Researcher: The target is thioredoxin from Paenibacillus mucilaginosus: MAVQVLTDKTYEQFVASEKLVLVEFWARWCSYCKLMEPILAELSEEYRNRVTIATVDVETETETAERLNVQGLPTLLLYRNGRLLGQVNGFVPKETLTAELLDKALQL

The starting nanobody, numbered sequentially along its chain, is: DVQLQASGGGSVQAGGSLRLSCVASQNLGSDAAVGWYRQVPGSQRERVALIYDDKIEYAGSVEGRFTISRDNAKNSIYLQMNNLKPEDSAVYYCRAHVGYMYWGQGTQVTVSS

Structure prediction before any mutation:
Amino acid sequence: MAVQVLTDKTYEQFVASEKLVLVEFWARWCSYCKLMEPILAELSEEYRNRVTIATVDVETETETAERLNVQGLPTLLLYRNGRLLGQVNGFVPKETLTAELLDKALQL
Amino acid sequence: DVQLQASGGGSVQAGGSLRLSCVASQNLGSDAAVGWYRQVPGSQRERVALIYDDKIEYAGSVEGRFTISRDNAKNSIYLQMNNLKPEDSAVYYCRAHVGYMYWGQGTQVTVSS
Repeated sequence: MAVQVLTDKTYEQFVASEKLVLVEFWARWCSYCKLMEPILAELSEEYRNRVTIATVDVETETETAERLNVQGLPTLLLYRNGRLLGQVNGFVPKETLTAELLDKALQL
Repeated sequence: DVQLQASGGGSVQAGGSLRLSCVASQNLGSDAAVGWYRQVPGSQRERVALIYDDKIEYAGSVEGRFTISRDNAKNSIYLQMNNLKPEDSAVYYCRAHVGYMYWGQGTQVTVSS
């Protein structure tokens, strides 16, 4: 499944309906988010059918960003069936996301 | 960790000019996204101007009249405001994003008819 784009209207229902979803909060002016972009693209393919990768543009989806108190970018939230399992603040290498977050959630 | 200090606001007649300055407590680096926002009481804060990735963006209402610039050697961000109109009256805030979003305190701009 390709990287999913979430909005203020779709966020809560989408996150609640997914077994595992990693959500990145980003903005076009966030240079560290640009570094994260190719990593998320790789993960969306490598974790196909196991983890859904989604994004929220904080410039357009202000209600969600405010409600979740997103004050840094990028911010990544991992949910299982709508329950927050983990959070990453700021840029991290791909190996950190896989070893410390995704593989733990998948019990690998 | 980053502190921003804005200054340069004041009162001016319509058609006048003001220059706002914002000084950061440390070097922001070229990767920082920097900008100016403004707010009138009872309204949401709106983006006025933004510099990021060698690009500059302006709100449509100020394009052609305002110029944002930065001087990395002085850790400073500027907003040159020309041909001011009464509707430009607001509290102006500078902002920097360096992983986290940091805001300066507001500086009042008042434009009289």

Modeller: Nothing here has been assayed; all structures and effects on binding are model predictions.

Researcher: The first trial is p.Arg95Leu + p.Tyr100Phe, both in the binder's CDR3. Arg95 rests on the target's Trp29, and Tyr100 on its Gln71.

Modeller: The pair is predicted to be deleterious, so the starting design remains the parent. No reliable pose emerges, and the loss of Arg95's long, charged side chain cannot be separated from that of Tyr100's hydroxyl.

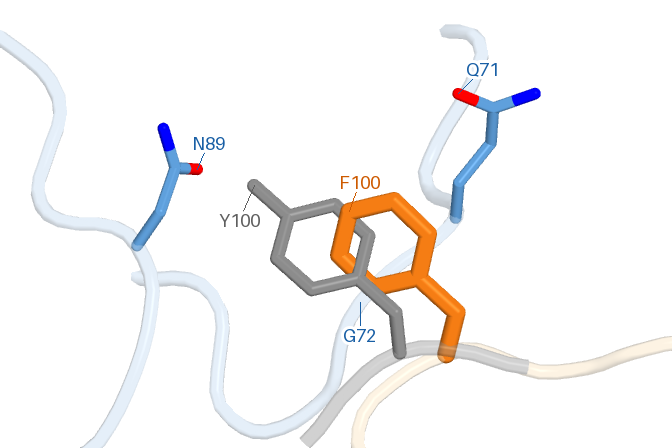
The p.Tyr100Phe edit near target Gln71, Gly72 and Asn89, with the old side chain gray, the new one orange and target residues blue. These views use one predicted model apiece and draw its polar contacts as dashes; the text counts only contacts that most of the models share.

Researcher: What about p.Lys55Thr + p.Gly99Arg? Lys55 in CDR2 has no lasting contact, while Gly99 in CDR3 hydrogen-bonds backbone to backbone with target Leu73.

Modeller: The prediction is neutral, and the parent stays. Thr55 makes no lasting contact either, and Arg99 keeps the backbone bond, so there seems to be room for a side chain there. The salt bridge to target Glu59 passes from binder Arg47 to Arg95.

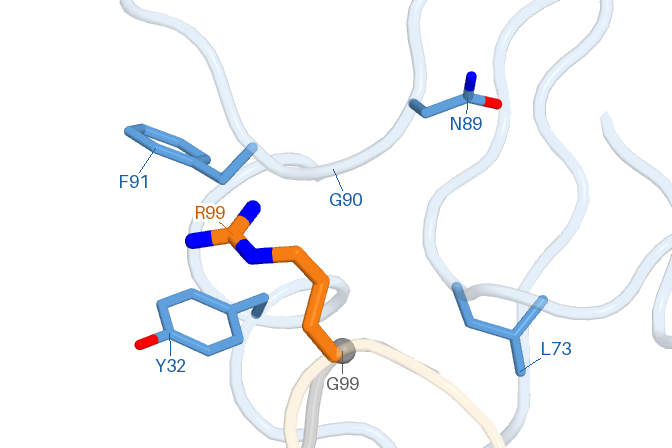
The p.Gly99Arg edit with target Tyr32, Leu73, Asn89, Gly90 and Phe91.

Researcher: And p.Arg95Tyr alone, replacing the arginine against target Trp29?

Modeller: It scores far below the parent and is dropped. The binder's placement becomes uncertain, so contacts offer no explanation, but an aromatic ring is evidently not enough in itself.

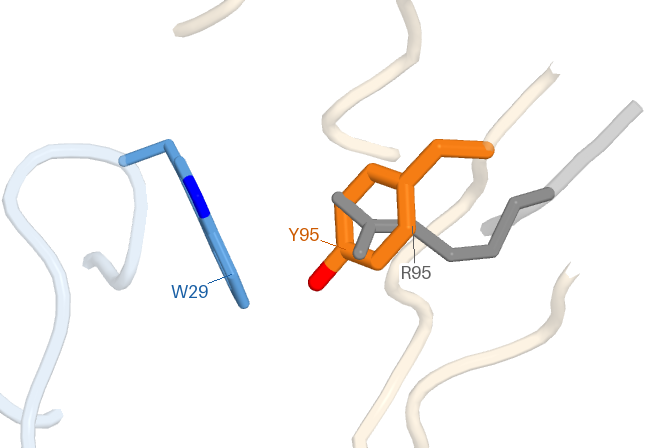
The p.Arg95Tyr edit beside target Trp29.

Researcher: Next is p.Arg95Ser + p.Gly99Leu, at the residues meeting target Trp29 and the Leu73 backbone.

Modeller: This comes out behind in the prediction, with no dependable pose, and is set aside. Serine may be too short to cover Trp29, though Leu99 could also contribute.

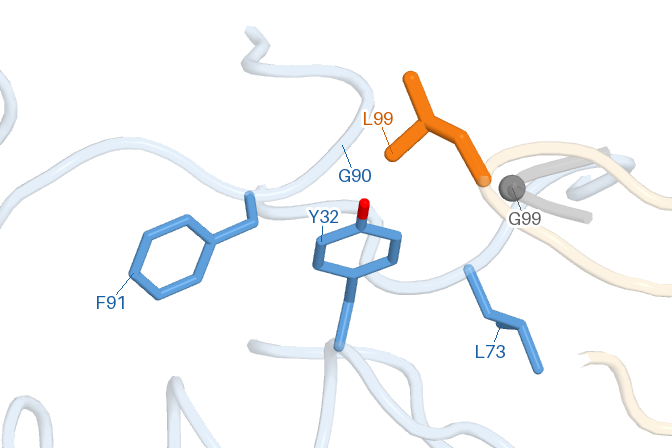
The p.Gly99Leu edit with target Tyr32, Leu73, Gly90 and Phe91.

Researcher: How does p.Leu50Phe + p.Tyr100Arg fare? Leu50 in CDR2 lies against target Trp29, and Tyr100 against target Gln71.

Modeller: It is predicted to diminish binding, so the parent holds. The pose is unresolved. A rigid phenyl ring might crowd Trp29, but neither edit is isolated.

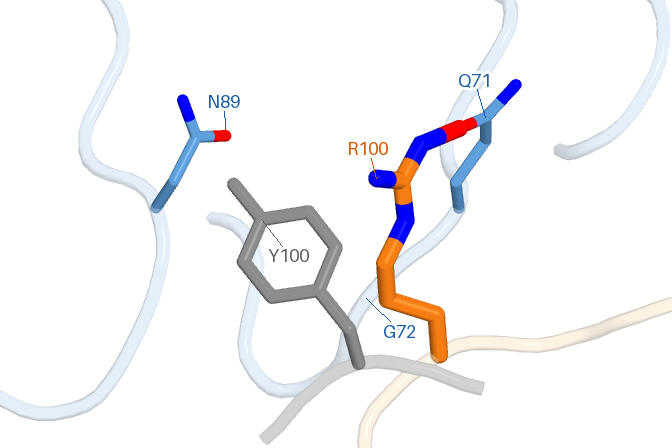
The p.Tyr100Arg edit near target Gln71, Gly72 and Asn89.

Researcher: Take p.Tyr52Arg + p.Arg95Met. Tyr52 in CDR2 hydrogen-bonds to target Arg28 and leans on both it and Trp29, which binder Arg95 also touches.

Modeller: The variant falls far behind in the prediction and is discarded. No trustworthy pose forms. Arg52 would bring positive charge up to the target's Arg28 while both edits disturb the packing around Trp29, which may explain the loss.

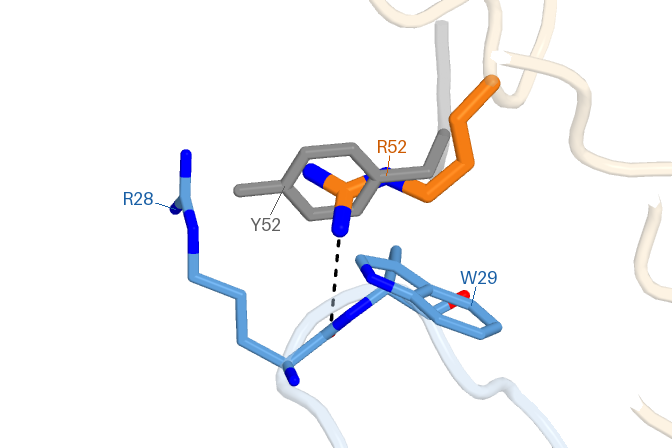
The p.Tyr52Arg edit beside target Arg28 and Trp29.

Researcher: What of p.Tyr52Lys + p.Asp53Ala? Tyr52 meets target Arg28 and Trp29, and neighbouring Asp53 lies against target Lys34 in a salt bridge.

Modeller: It is predicted to be strongly deleterious, leaving the parent in place. There is no convincing pose. Adding a positive charge and removing a negative one probably suits this basic patch poorly, though their shares are unknown.

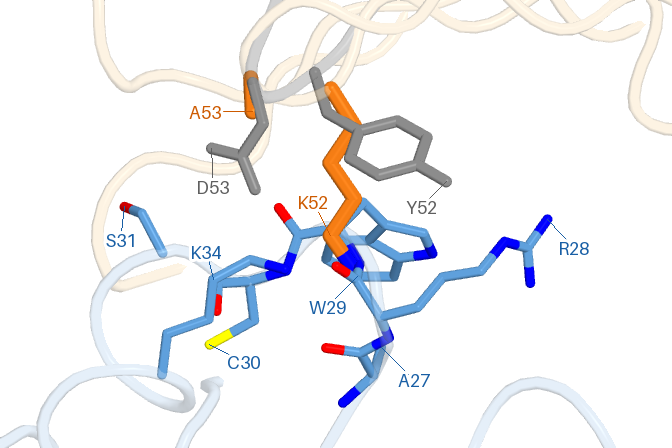
The p.Tyr52Lys + p.Asp53Ala variant laid onto the parent's pose, with target Arg28, Trp29, Lys34 and nearby residues.

Researcher: Now p.Asp31Asn + p.Gly99Glu. Asp31 in CDR1 has a backbone hydrogen bond to target Ser31, and Gly99 has its bond to target Leu73.

Modeller: Together they are predicted to boost binding, and this becomes the parent. Both bonds persist. Glu99 also settles against target Tyr32 and hydrogen-bonds to the backbone of target Phe91. A carboxylate reaching a backbone amide is a plausible source of the gain, although Asn31 may help too.

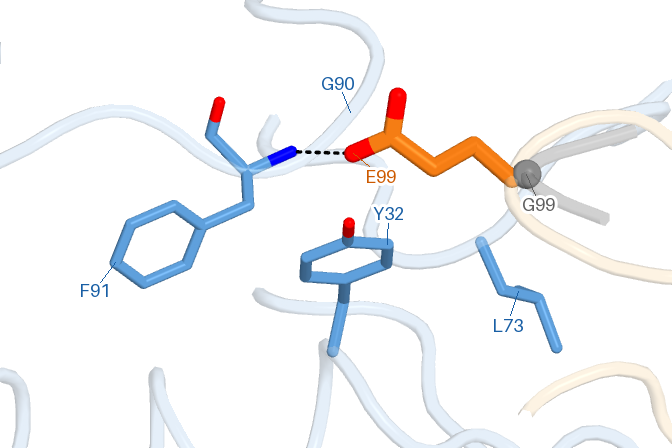
The p.Gly99Glu edit with target Tyr32, Leu73, Gly90 and Phe91.

Researcher: On that parent, what does p.Arg95Trp do to the position facing target Trp29?

Modeller: It scores above the parent and is carried forward. Trp95 packs against Trp29, and binder Asn31 now nestles against target Ser31. The broad indole may cover Trp29 especially well, as arginine's long side chain and flat tip perhaps partly did. Tyrosine had a different parent, so that comparison is imperfect.

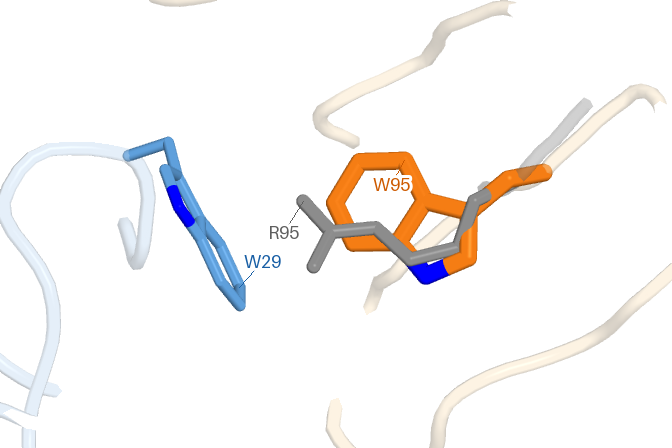
The p.Arg95Trp edit beside target Trp29.

Researcher: Then p.Ala33Asn + p.Val98Leu. Ala33 in CDR1 sits against target Trp29, while Val98 in CDR3 only grazes target Tyr32 and Leu73.

Modeller: This is predicted to diminish binding sharply and is not kept. The model finds no settled pose. Space beside Trp29 may be too tight for asparagine, but the larger Leu98 could also interfere.

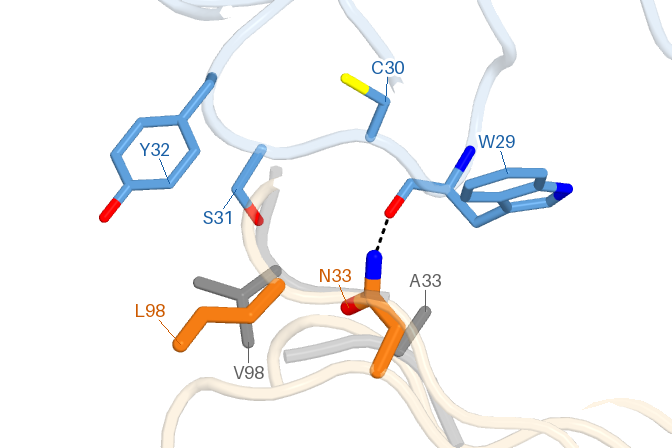
The p.Ala33Asn + p.Val98Leu edits with target Trp29, Cys30, Ser31 and Tyr32.

Researcher: What about p.Met101Phe? Met101 in CDR3 touches target Trp29, Gln71 and Leu73, and forms a backbone hydrogen bond with Gln71.

Modeller: The edit is predicted to be beneficial and joins the parent. Phe101 retains all those contacts and adds target Gly72. Its flat, hydrophobic ring probably fills the space between Trp29 and that loop more fully than methionine.

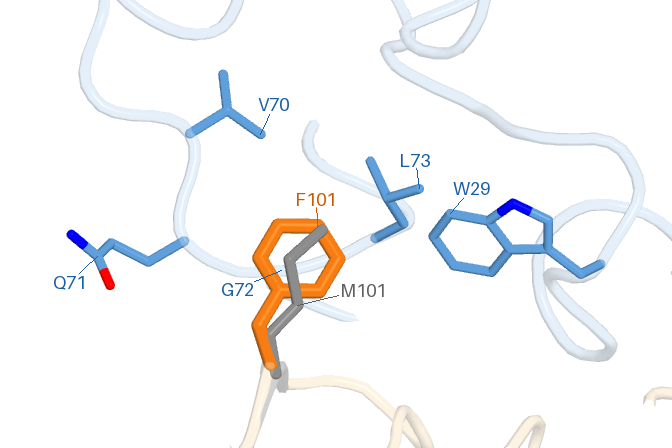
The p.Met101Phe edit with target Trp29, Val70, Gln71, Gly72 and Leu73.

Researcher: Consider p.Trp95Lys + p.Val98Phe. Trp95 lies on target Trp29, and Val98 brushes target Tyr32 and Leu73.

Modeller: The pair scores below the parent, which is retained. Lys95 hardly reaches Trp29, Phe98 only skims Tyr32, and binder Tyr52 loses its hydrogen bond to target Arg28. Thinner packing on Trp29 is a likely cause, though Phe98 may share responsibility.

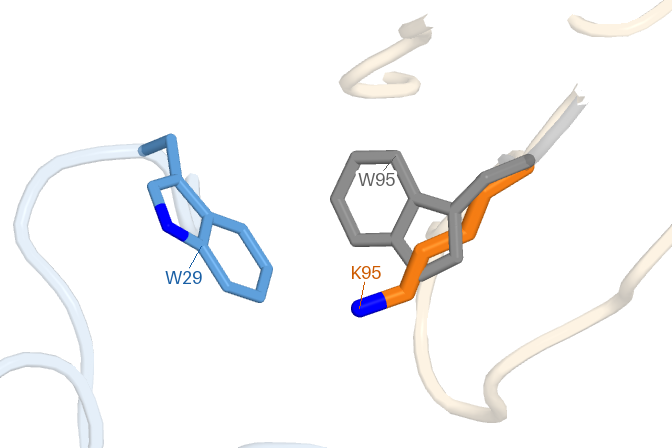
The p.Trp95Lys edit beside target Trp29.

Researcher: And p.Ser30Ala + p.Tyr100Arg? Ser30 in CDR1 has no stable contact, and in this parent Tyr100 lightly touches target Gln71, Gly72 and Asn89.

Modeller: It comes out ahead in the prediction and becomes the parent. Ala30 stays clear of the target, Arg100 just brushes Gln71 and Gly72, and binder Tyr52's hydrogen bond to target Arg28 is lost. These contacts do not explain the gain. Arg100 also appeared in the unfavorable pair with Phe50, so its effect may depend on context.

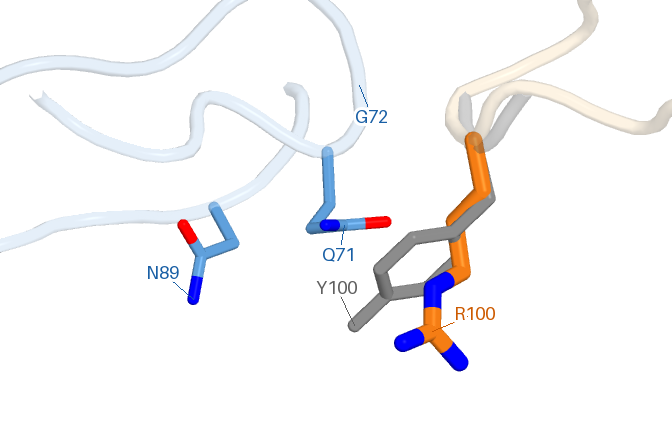
The p.Tyr100Arg edit near target Gln71, Gly72 and Asn89.

Researcher: Next, p.Ala33Ile + p.Glu99Phe. Ala33 touches target Trp29. Glu99 rests on target Tyr32 and Gly90 and bonds to the Leu73 and Phe91 backbones.

Modeller: The combination is predicted to be highly deleterious and is dropped. Its pose is uncertain. Isoleucine may crowd Trp29, and phenylalanine's side chain cannot hydrogen-bond as glutamate's does; either could account for the result.

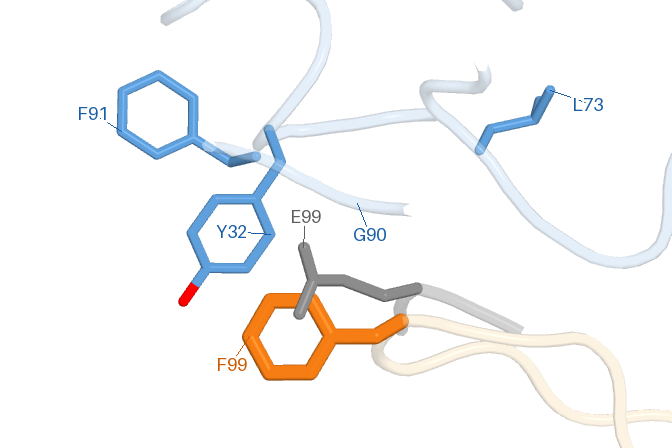
The p.Glu99Phe edit with target Tyr32, Leu73, Gly90 and Phe91.

Researcher: How about p.Glu99Asn + p.Phe101Asn? Glu99 has those same contacts, while Phe101 lies against target Trp29, Gln71, Gly72 and Leu73 and bonds to Gln71's backbone.

Modeller: It scores far below the parent, which stands. Asn99 loses the backbone bonds and only grazes target Gly72, Leu73 and Gly90. Asn101 keeps the bond to Gln71's backbone and adds another, but gives up the ring's packing. Binder His97 also leaves target Cys30. Short polar side chains apparently cannot replace the combined reach and hydrophobic surface.

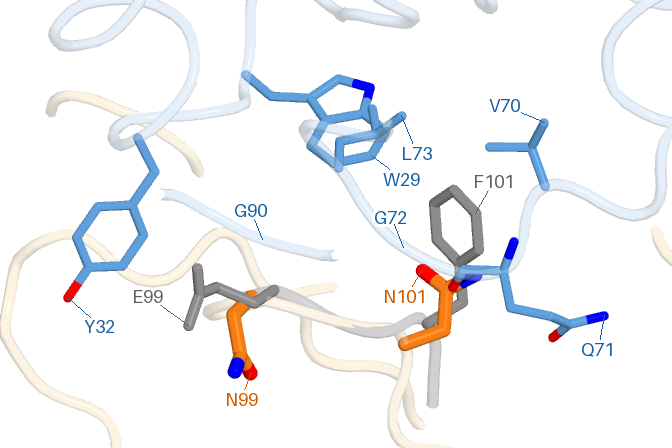
The p.Glu99Asn + p.Phe101Asn edits with target Trp29, Tyr32, Val70 through Leu73, and Gly90.

Researcher: What happens with p.His97Met? His97 in CDR3 contacts target Trp29, Cys30 and Leu73, and hydrogen-bonds to Leu73's backbone.

Modeller: It comes out far behind in the prediction and is not adopted. Met97 still touches Trp29 and Cys30 but loses both the packing and the bond at Leu73. Histidine probably suits this spot because its compact ring can pack and hydrogen-bond at once.

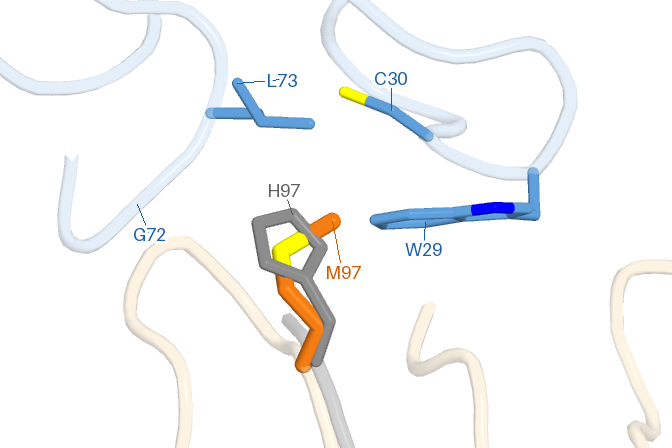
The p.His97Met edit with target Trp29, Cys30, Gly72 and Leu73.

Researcher: Which design is best overall?

Modeller: The one carrying p.Ser30Ala + p.Asp31Asn + p.Arg95Trp + p.Gly99Glu + p.Tyr100Arg + p.Met101Phe. It scores far above the start, with a confidently predicted interface: DVQLQASGGGSVQAGGSLRLSCVASQNLGANAAVGWYRQVPGSQRERVALIYDDKIEYAGSVEGRFTISRDNAKNSIYLQMNNLKPEDSAVYYCWAHVERFYWGQGTQVTVSS

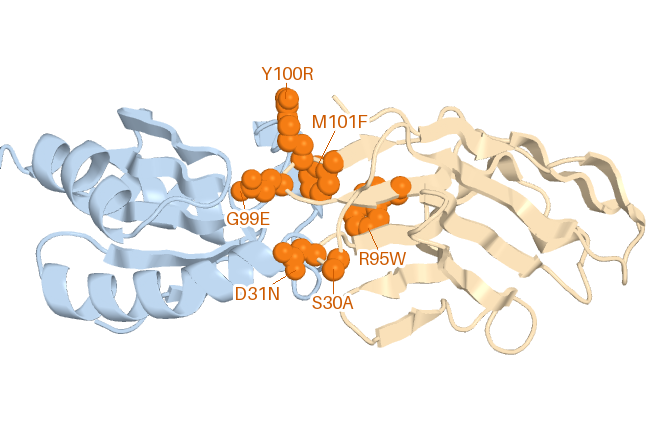
The final complex, with the target pale blue, the binder pale orange and side chains differing from the start as orange spheres.

Researcher: So what does this target want from a binder?

Modeller: The predictions favor close packing around the target's Trp29, supplied by binder Ala33, Leu50, Tyr52, Trp95, His97 and Phe101. Single edits support tryptophan at 95, where tyrosine is no substitute, phenylalanine at 101, and histidine's hydrogen-bonding ring at 97.

They also favor polar partners for exposed target backbone: binder residues 97 and 99 bond to Leu73, residue 101 to Gln71, and Glu99 reaches Phe91. Around the edge, binder Asp53, Glu57 and Arg47 form salt bridges with target Lys34, Arg28 and Glu59 respectively, and binder Asn31 meets target Ser31.

On the weaker evidence of paired edits, the predictions argue against larger side chains at binder positions 33, 50 and 98, positive charge at 52, losing the acid at 53, and replacing Glu99 or Phe101 with short polar residues.